Supplementary note: sequence changes in a 90-residue minibinder against a DUF2750 domain-containing protein

The target was a DUF2750 domain-containing protein from Gammaproteobacteria, and the sequence shown may be one domain of it. Every structure and binding outcome described here was computed; none was measured in a laboratory. Residues are numbered sequentially along each chain.

Target sequence: MDMTDFSSLDPAMQGFLQEAVENGTVYALQDDEGWALTESTEDPDVMVLPLWSSVEGADAAATGEWSIYSSTAIALDELLEDWLPGLQQDGLRVGVNWDAALDGVELPPLELQADLEAVIVAADESGLWDDDDESDGASP

Starting binder sequence: SKRREIVEKLLELAKKLEKKFQKEIDNAKTEEELREVIQKVRKEAKKELRKVIKKNKGEGPFYYLEMVFEVELENGEERTVREGIYLKNQ

Predicted structure:
């Protein structure tokens, strides 16, 4: 995804990508029975795991029937390396920065992974956090 | 592979639990009765899923168990109830 594509994204998605990369953290909701899931509005046979880029966003969604859940931080590296591949393999989708009514964008986990990686690359090219001296070959 | 064996075990477990609770699901006629049966289903599923996790220590970070029930309530409403449990390997 290039920066022209980024600016055309839903604003909540833009905010998610920017904040997740800036802060290195996202949030999901969990309780003692596991992680909060809900049915996809696009395909009722598919479950969605919602993610937020801020604790405030996740906490705002933990109301009503979801008041039993607590926001839990997930490191961005863990999200990219473990969560998104696992969710894809298990046939789940992810939601991003849903509002308190649980409305918002949902998408395949590996699509979110690609979007996050593109923003990380863009941030590296701008020199915000990292030294571009390190070169590495692509690993298989 | 071990991963594929685990997925197959979880699919078999889901079908076993669906069969085990089928009569109670069929007898649930109100939202409240359905909720009570689903609580029993989830409690049993979580217990069985933990056994699978214990036996497969070190395989993948997550376990997903999904059960599907077809329900008819007293008002004639027909509903597909999808219950998913997603646990992290500990």
């Amino acid at each position: 995804m290039d920066m022209t594509d980024f600016s055309s994204l839903d604003p909540a998605m833009q905010g998610f990508l920017q904040e997740a990369v800036e802060n290195g953290t996202v949030y999901a909701l969990q309780d003692d029975e596991g992680w909060a899931l809900t049915e996809s509005t696009e395909d009722p046979d598919v479950m969605v795991l919602p993610l937020w880029s801020s604790v405030e966003g996740a906490d705002a969604a933990a109301t009503g029937e979801w008041s039993i859940y607590s926001s839990t931080a997930i490191a961005l590296d863990e999200l990219l390396e473990d969560w998104l591949p696992g969710l894809q393999q298990d046939g789940l989708r992810v939601g991003v920065n849903w509002d308190a009514a649980l409305d918002g964008v949902e998408l395949p986990p590996l699509e979110l992974q690609a979007d996050l990686e593109a923003v990380i690359v863009a941030a590296d090219e701008s020199g915000l956090w990292d030294d571009d001296d390190e070169s590495d070959g692509a690993s298989p | 592979s071990k991963r594929r064996e685990i997925v197959e075990k979880l699919l078999e477990l889901a079908k076993k639990l669906e069969k085990k609770f089928q009569k109670e699901i069929d007898n649930a006629k109100t939202e409240e009765e359905l909720r009570e049966v689903i609580q029993k289903v989830r409690k049993e599923a979580k217990k069985e899923l933990r056994k699978v996790i214990k036996k497969n220590k070190g395989e993948g970070p997550f376990y997903y168990l999904e059960m599907v029930f077809e329900v008819e309530l007293e008002n004639g409403e027909e509903r597909t109830v999808r219950e998913g449990i997603y646990l992290k390997n500990q």

The starting design paired two long helices with two strands, and was modelled against a strongly acidic, partly aromatic surface of the target. In helix 1, binder R3 hydrogen-bonded to target Q89 and formed a salt bridge with D90. In helix 2, K46 lay against E33 in an acidic target loop (D31, D32, E33). In strand 1, F62 packed on W83 and Y64 on L37, D90 and L92. In strand 2, R82 formed a salt bridge with D45, Y86 paired backbone to backbone with W35 while its side chain reached L49, L87, D90 and L92, and K88 formed a salt bridge with E78. Each design below was made from the best one so far, called the parent.

The first design carried four swaps: P to G at position 61, at the start of strand 1, and I to M at position 85, Y to I at position 86 and K to Q at position 88, all in strand 2. It was strongly favored by the calculation and became the parent. Y86 had packed on L49, L87, D90 and L92 and hydrogen-bonded to D90; I86 instead sat among W35, L37, L49 and W83, a greasy setting that suits isoleucine. Q88 exchanged the salt bridge with E78 for hydrogen bonds to E78 and D82. In helix 2, R42 gained a salt bridge with D31. The gain belongs to the four swaps together.

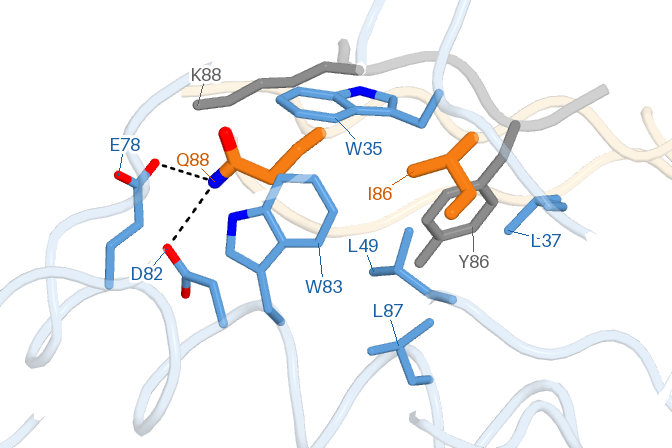
Close-up of Y to I at position 86 and K to Q at position 88, with the old side chains gray, the new ones orange and target residues W35, L37, L49, E78, D82, W83 and L87 blue. These views use one predicted model apiece and draw its polar contacts as dashes; the description keeps to bonds found in a majority of the models.

The next design combined K to R at position 46 in helix 2, R to K at position 82 in strand 2, and Q to M at position 90, the C-terminal residue. By the model it was far less likely to bind, and the parent stayed. K46 had hydrogen-bonded to the backbone of D32, and R82 had held D45 in a salt bridge while packing on M47. All the charges at these two positions were conserved, so charge alone does not account for the drop. The model gave no dependable placement for the new side chains, and the three effects cannot be separated.

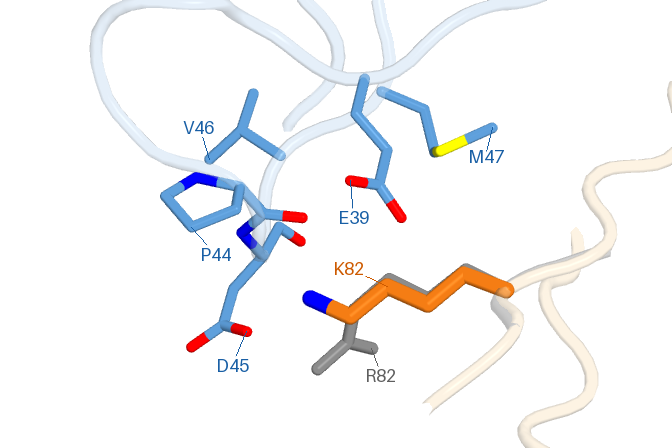
Close-up of R to K at position 82, laid onto the earlier design's pose, with target residues E39, P44, D45, V46 and M47.

A single swap followed, R to Y at position 3, near the start of helix 1. The modelled interaction got stronger by a plain margin, and Y3 was carried forward. In the parent, R3 had only grazed Q89 and D90. Y3 packed on Q89 and hydrogen-bonded to it, probably because tyrosine offers both a flat ring and a polar hydroxyl.

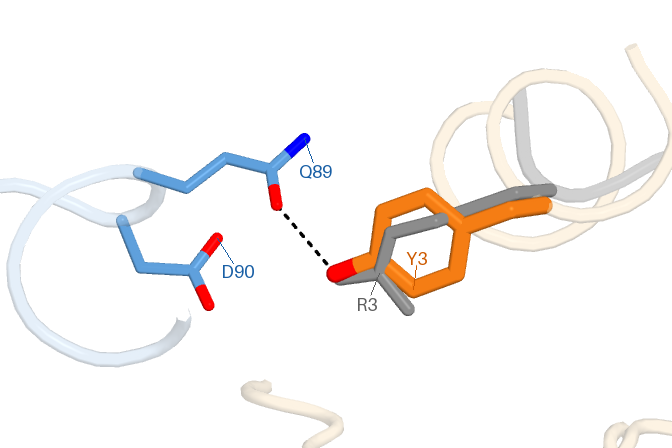
Close-up of R to Y at position 3, with target residues Q89 and D90.

Another single swap put K in place of Q at position 88, near the end of strand 2. This was disfavored by the calculation, plainly though not drastically, and Q88 was kept. Q88 had packed on W83. K88 did the same and added salt bridges with E78 and D82, which looks like an improvement beside two acids. The one visible loss was distant, the hydrogen bond from Y3 to Q89. The contacts therefore do not explain the result.

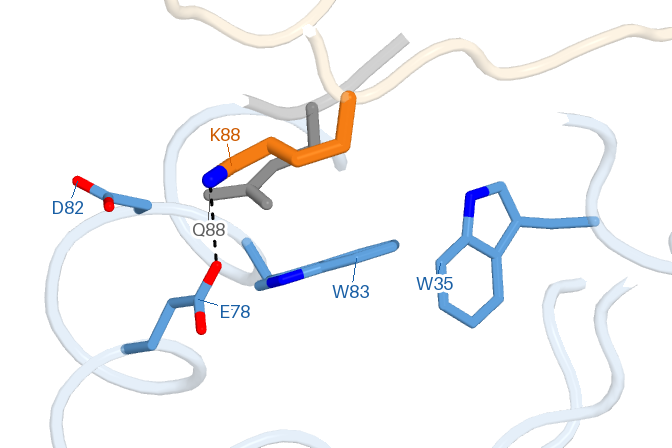
Close-up of Q to K at position 88, with target residues W35, E78, D82 and W83.

Three swaps came next: K to A at position 46 in helix 2, and M to I at position 85 and I to W at position 86 in strand 2. The design was predicted to be helpful, by a plain margin, and became the parent. W86 covered far more of the target than I86 had, packing on W35, L49, W83, G86, L87, D90 and L92, with a hydrogen bond to D90 and backbone pairing with W35. Its large aromatic surface, with one polar NH, plausibly suits this mixed pocket. A46 gave up the lysine's hydrogen bond to the backbone of D32, but R50 now made one there. R42 lost its salt bridge with D31. No single swap can be credited.

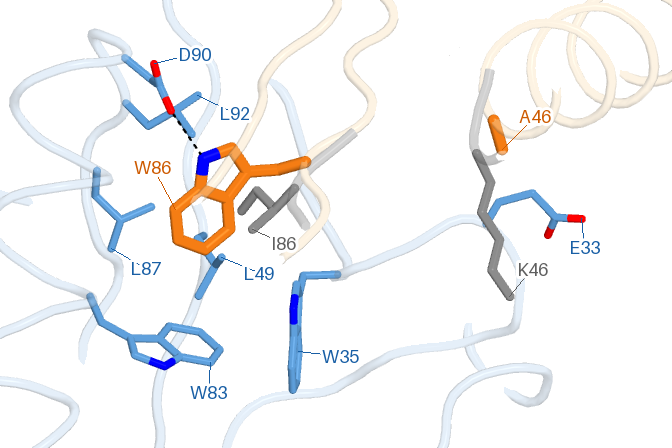
Close-up of I to W at position 86 and K to A at position 46, with target residues E33, W35, L49, W83, L87, D90 and L92.

Four swaps were then made at once: Y to F at position 3 in helix 1, K to Q at position 43 in helix 2, F to V at position 62 in strand 1, and L to Q at position 87 in strand 2. The combination was predicted to be severely harmful, and the parent stood. Y3 had hydrogen-bonded to Q89 and D90, which phenylalanine cannot do through its side chain. K43 had brushed E33, F62 had packed on D82 and W83, and L87 had rested on G34. Several useful features may have been weakened together, but the new arrangement was too uncertain to say which mattered.

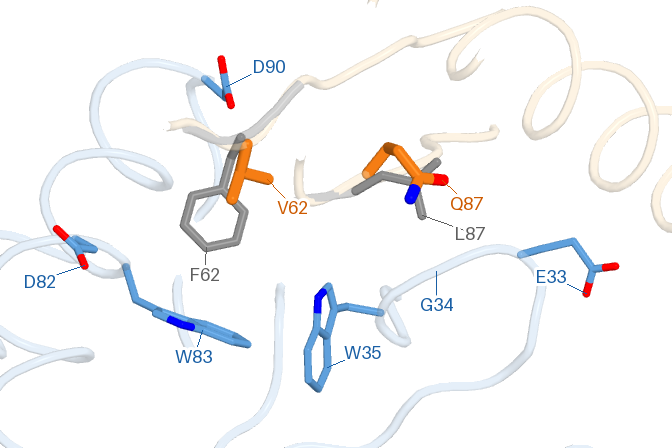
Close-up of F to V at position 62 and L to Q at position 87, laid onto the earlier design's pose, with target residues E33, G34, W35, D82, W83 and D90.

The following design changed R to N at position 35, early in helix 2, and T to K at position 80, V to S at position 81 and W to I at position 86, all in strand 2. The calculation disfavored it heavily, so the parent was retained. I86 kept packing on W35, L37 and W83 but lost the backbone pairing with W35, the hydrogen bond to D90 and the contacts with L49, L87 and L92. The smaller side chain probably left part of the pocket uncovered. R35, T80 and V81 had made only slight contacts, with E65 or E39, and these vanished.

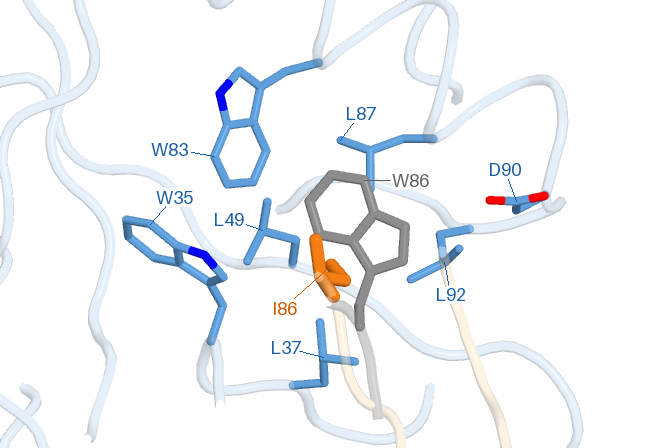
Close-up of W to I at position 86, with target residues W35, L37, L49, W83, L87, D90 and L92.

One swap, R to H at position 42 in the middle of helix 2, was tested alone. By the model the design was much less likely to bind, and R42 remained. This arginine had only light contact with E33 and Y69. Its full positive charge may still have helped beside the acidic loop, since histidine is mostly neutral at ordinary pH. No reliable position for H42 emerged.

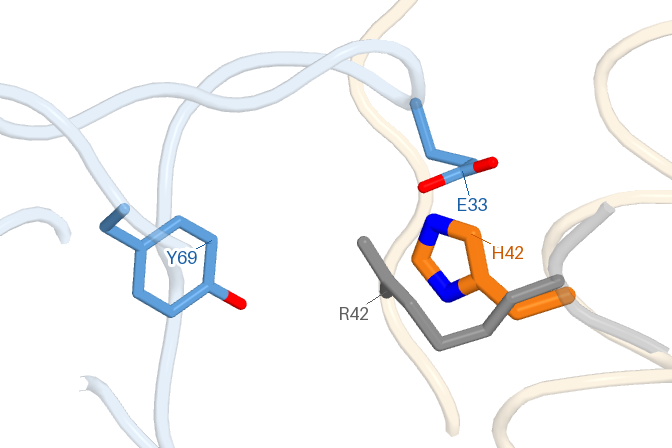
Close-up of R to H at position 42, laid onto the earlier design's pose, with target residues E33 and Y69.

Next came R to L at position 35 in helix 2, E to D at position 66 in strand 1, and W to F at position 86 in strand 2. The modelled interaction got much weaker, and the parent was unchanged. F86 kept the backbone pairing with W35 and most of the greasy contacts, even adding L37, but lost the hydrogen bond to D90, as expected for a ring with no polar group. The slight contacts of R35 with E65 and of E66 with M47 also disappeared. The shares of the three swaps could not be told apart here.

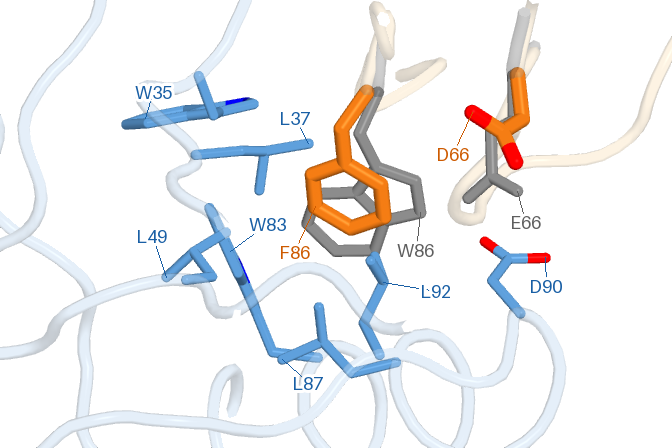
Close-up of W to F at position 86 and E to D at position 66, with target residues W35, L37, L49, W83, L87, D90 and L92.

A further triple design had R to E at position 50 in helix 2, F to Y at position 62 in strand 1, and R to M at position 82 in strand 2. It was predicted to be very harmful and was not kept. R50 had hydrogen-bonded to the backbone of D32, and R82 had joined a salt bridge with D45 to packing on E39 and M47. Replacing two positive charges with a negative and a neutral side chain is a likely cause on so acidic a surface, though F62Y cannot be ruled out.

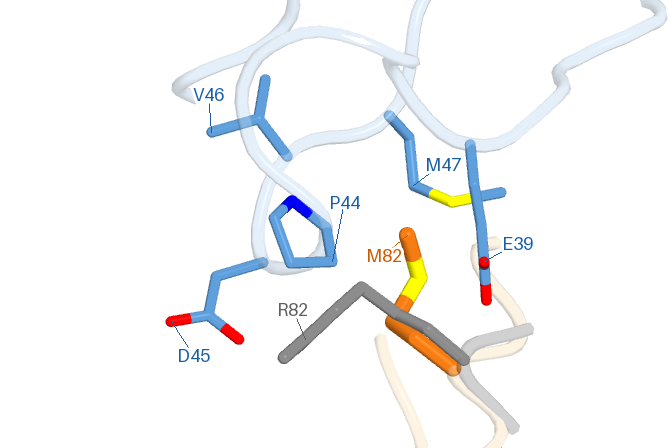
Close-up of R to M at position 82, laid onto the earlier design's pose, with target residues E39, P44, D45, V46 and M47.

W to F at position 86 was then tried by itself. The calculation disfavored it, by a plain rather than a large margin, and W86 stayed. F86 made the same contacts as in the earlier triple design: backbone pairing with W35 and good greasy packing, but no hydrogen bond to D90 and no packing on G86. The loss of that polar group and of some ring area fits the result. As the triple had fared worse still, R35L, E66D or both probably added to its harm.

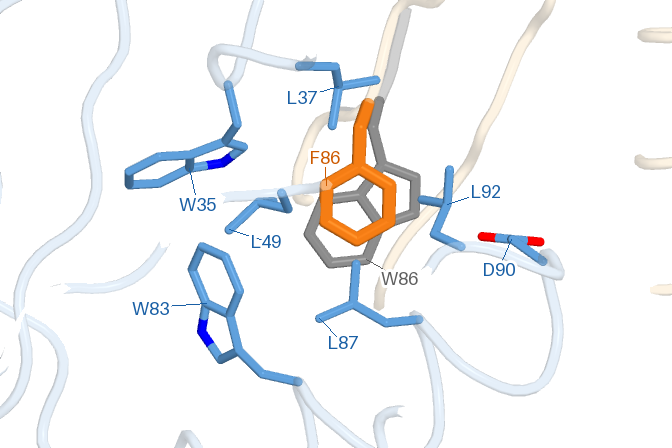
Close-up of W to F at position 86, with target residues W35, L37, L49, W83, L87, D90 and L92.

In the next design A became K at position 46, in helix 2 facing E33. Binding was predicted to suffer badly, and A46 was kept. The result is surprising on charge alone, because a lysine beside E33 should be welcome, and K46 had been present in earlier parents. With the surroundings since changed, the longer side chain may no longer have fitted, but no trustworthy pose was available to show it.

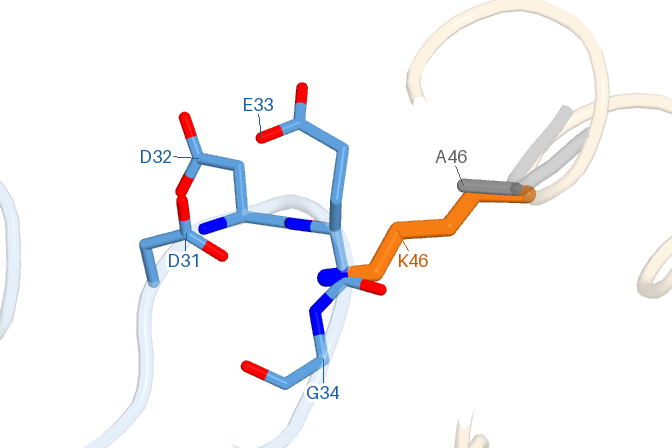
Close-up of A to K at position 46, laid onto the earlier design's pose, with target residues D31, D32, E33 and G34.

Four swaps followed: R to I at position 35 and K to E at position 43 in helix 2, and R to W at position 82 and W to Y at position 86 in strand 2. The calculation disfavored the set by a large margin, leaving the parent in place. Three positive side chains had faced acids, R35 near E65, K43 near E33 and R82 at D45, and all were removed. That loss of charge complementarity probably contributed. What Y86 did by itself remains unknown.

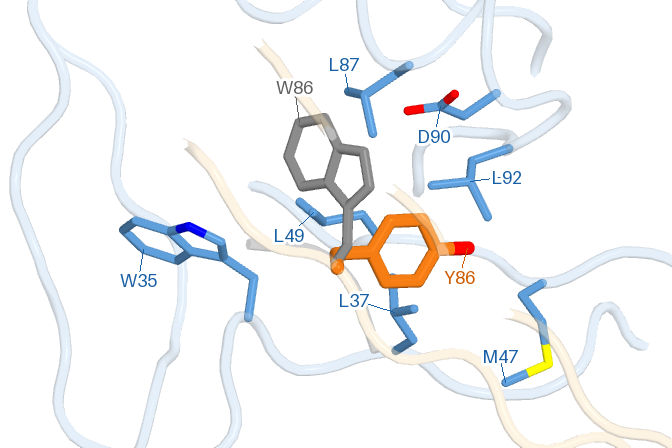
Close-up of W to Y at position 86, laid onto the earlier design's pose, with target residues W35, L37, M47, L49, L87, D90 and L92.

Position 46 was tested again, alone, with A to E. The design was much less likely to bind, by the model, and alanine held its place. Glutamate would bring a negative charge towards D32 and E33, but lysine had fared just as badly, so size is the reason that could cover both.

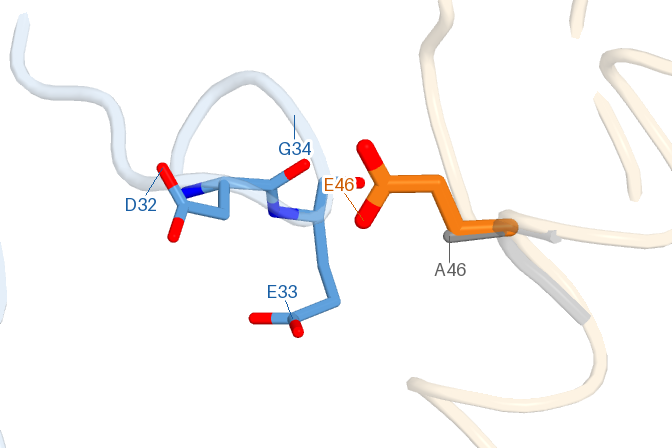
Close-up of A to E at position 46, laid onto the earlier design's pose, with target residues D32, E33 and G34.

Another fourfold design had Y to R at position 3 in helix 1, A to K at position 46 in helix 2, G to P at position 61 in strand 1, and W to Y at position 86 in strand 2. It was predicted to be highly harmful, and the parent was kept. Two of these swaps, A46K and Y3R, reversed the chemistry of better-scoring neighbors: A46K had been severely harmful alone, and arginine had earlier ranked below tyrosine at position 3. A46K could therefore account for much of the drop, while G61P and W86Y stay unresolved.

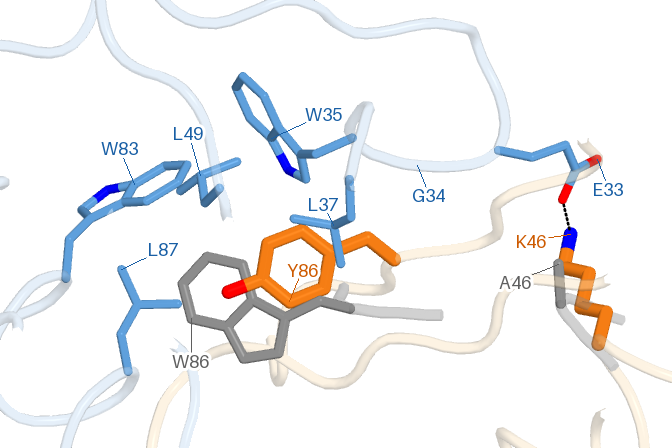
Close-up of W to Y at position 86 and A to K at position 46, with target residues E33, G34, W35, L37, L49, W83 and L87.

The next design joined K to G at position 43 in helix 2, F to I at position 62 in strand 1, and I to N at position 85 in strand 2. The modelled interaction became far weaker, and nothing was carried forward. F62 had packed on D82 and W83, K43 had brushed E33, and I85 had packed on E33. Isoleucine is greasy but not aromatic, which may suit W83 less well; the other two swaps could matter as much.

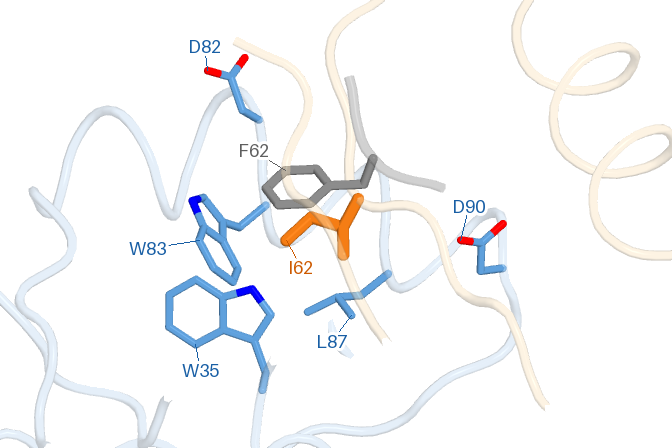
Close-up of F to I at position 62, with target residues W35, D82, W83, L87 and D90.

R to E at position 42 in helix 2 was tried alone. The calculation disfavored it strongly, and R42 was retained. Glutamate reverses the charge near E33, so repulsion is a plausible cause, in line with the equally large loss seen with the mostly neutral histidine.

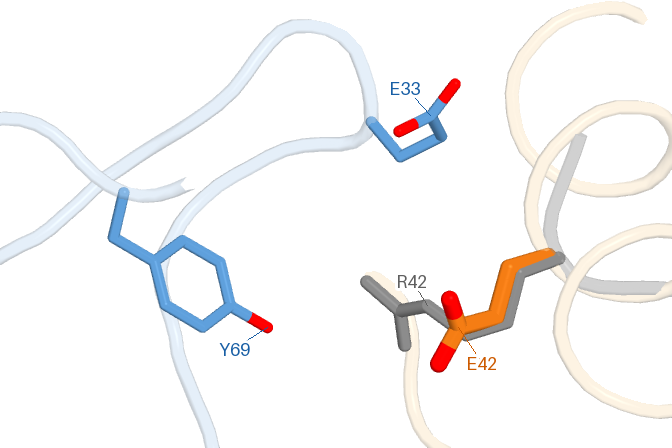
Close-up of R to E at position 42, laid onto the earlier design's pose, with target residues E33 and Y69.

One more single swap placed T for V at position 71, in strand 1 and away from the target. It was favored by the calculation, by a plain margin, and T71 was carried forward. Neither side chain touched the target. Elsewhere, R42 regained its salt bridge with D31, while R82 lost a hydrogen bond to the backbone of D45. These shifts are small, and the contacts do not show why threonine helped.

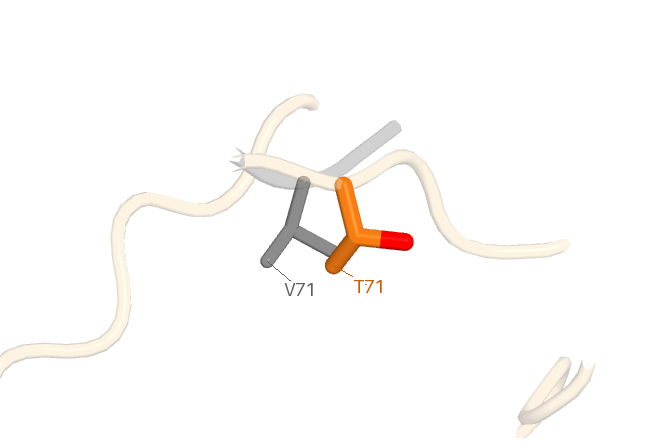
Close-up of V to T at position 71, where no target residue is close enough to be drawn.

That design was the overall best, and was predicted to be far better than the start, with a confidently modelled interface.

Best binder sequence: SKYREIVEKLLELAKKLEKKFQKEIDNAKTEEELREVIQKVRKEAAKELRKVIKKNKGEGGFYYLEMVFETELENGEERTVREGIWLQNQ

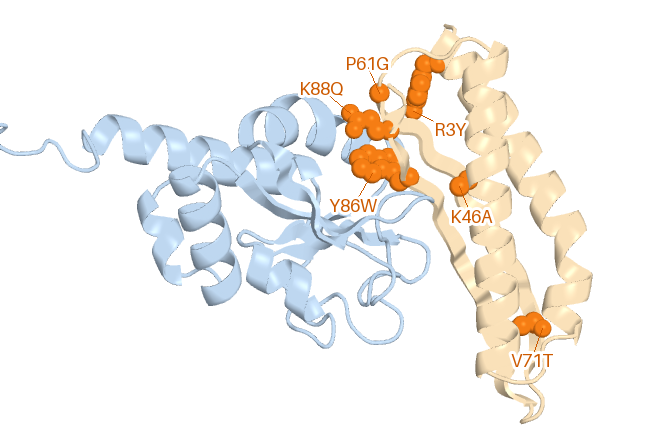
The whole final complex, with the target pale blue, the binder pale orange and the side chains that differ from the start shown as orange spheres.

Taken together, the predictions favor a binder that meets this target with a large aromatic anchor, ringed by positive charge. Position 86 is the anchor: tryptophan packs between W35, L49, W83, L87 and L92 and hydrogen-bonds to D90. Phenylalanine alone was plainly worse, and isoleucine and tyrosine appeared only in losing mixtures once tryptophan was in place. Position 3 favors tyrosine over arginine, for its contacts with Q89 and D90. Position 42 needs arginine near D31 and E33, as histidine and glutamate each cost a great deal alone. Position 46 favors small alanine in the current arrangement, where both lysine and glutamate were severely harmful, so a positive charge is not welcome everywhere near the acidic loop. At position 88, glutamine was preferred to lysine despite the nearby acids.

Other lessons are less certain, because the swaps came in groups. Arginine at 82 (facing D45) and at 50 (facing D32), lysine at 43 and phenylalanine at 62 (against W83) are best left alone, since every design that changed them lost heavily. The predictions also advise against adding negative charge to the helix 2 face, and against judging a swap by its salt bridges alone. The gain from threonine at 71 is a reminder that a position away from the interface can matter for reasons the contacts do not reveal.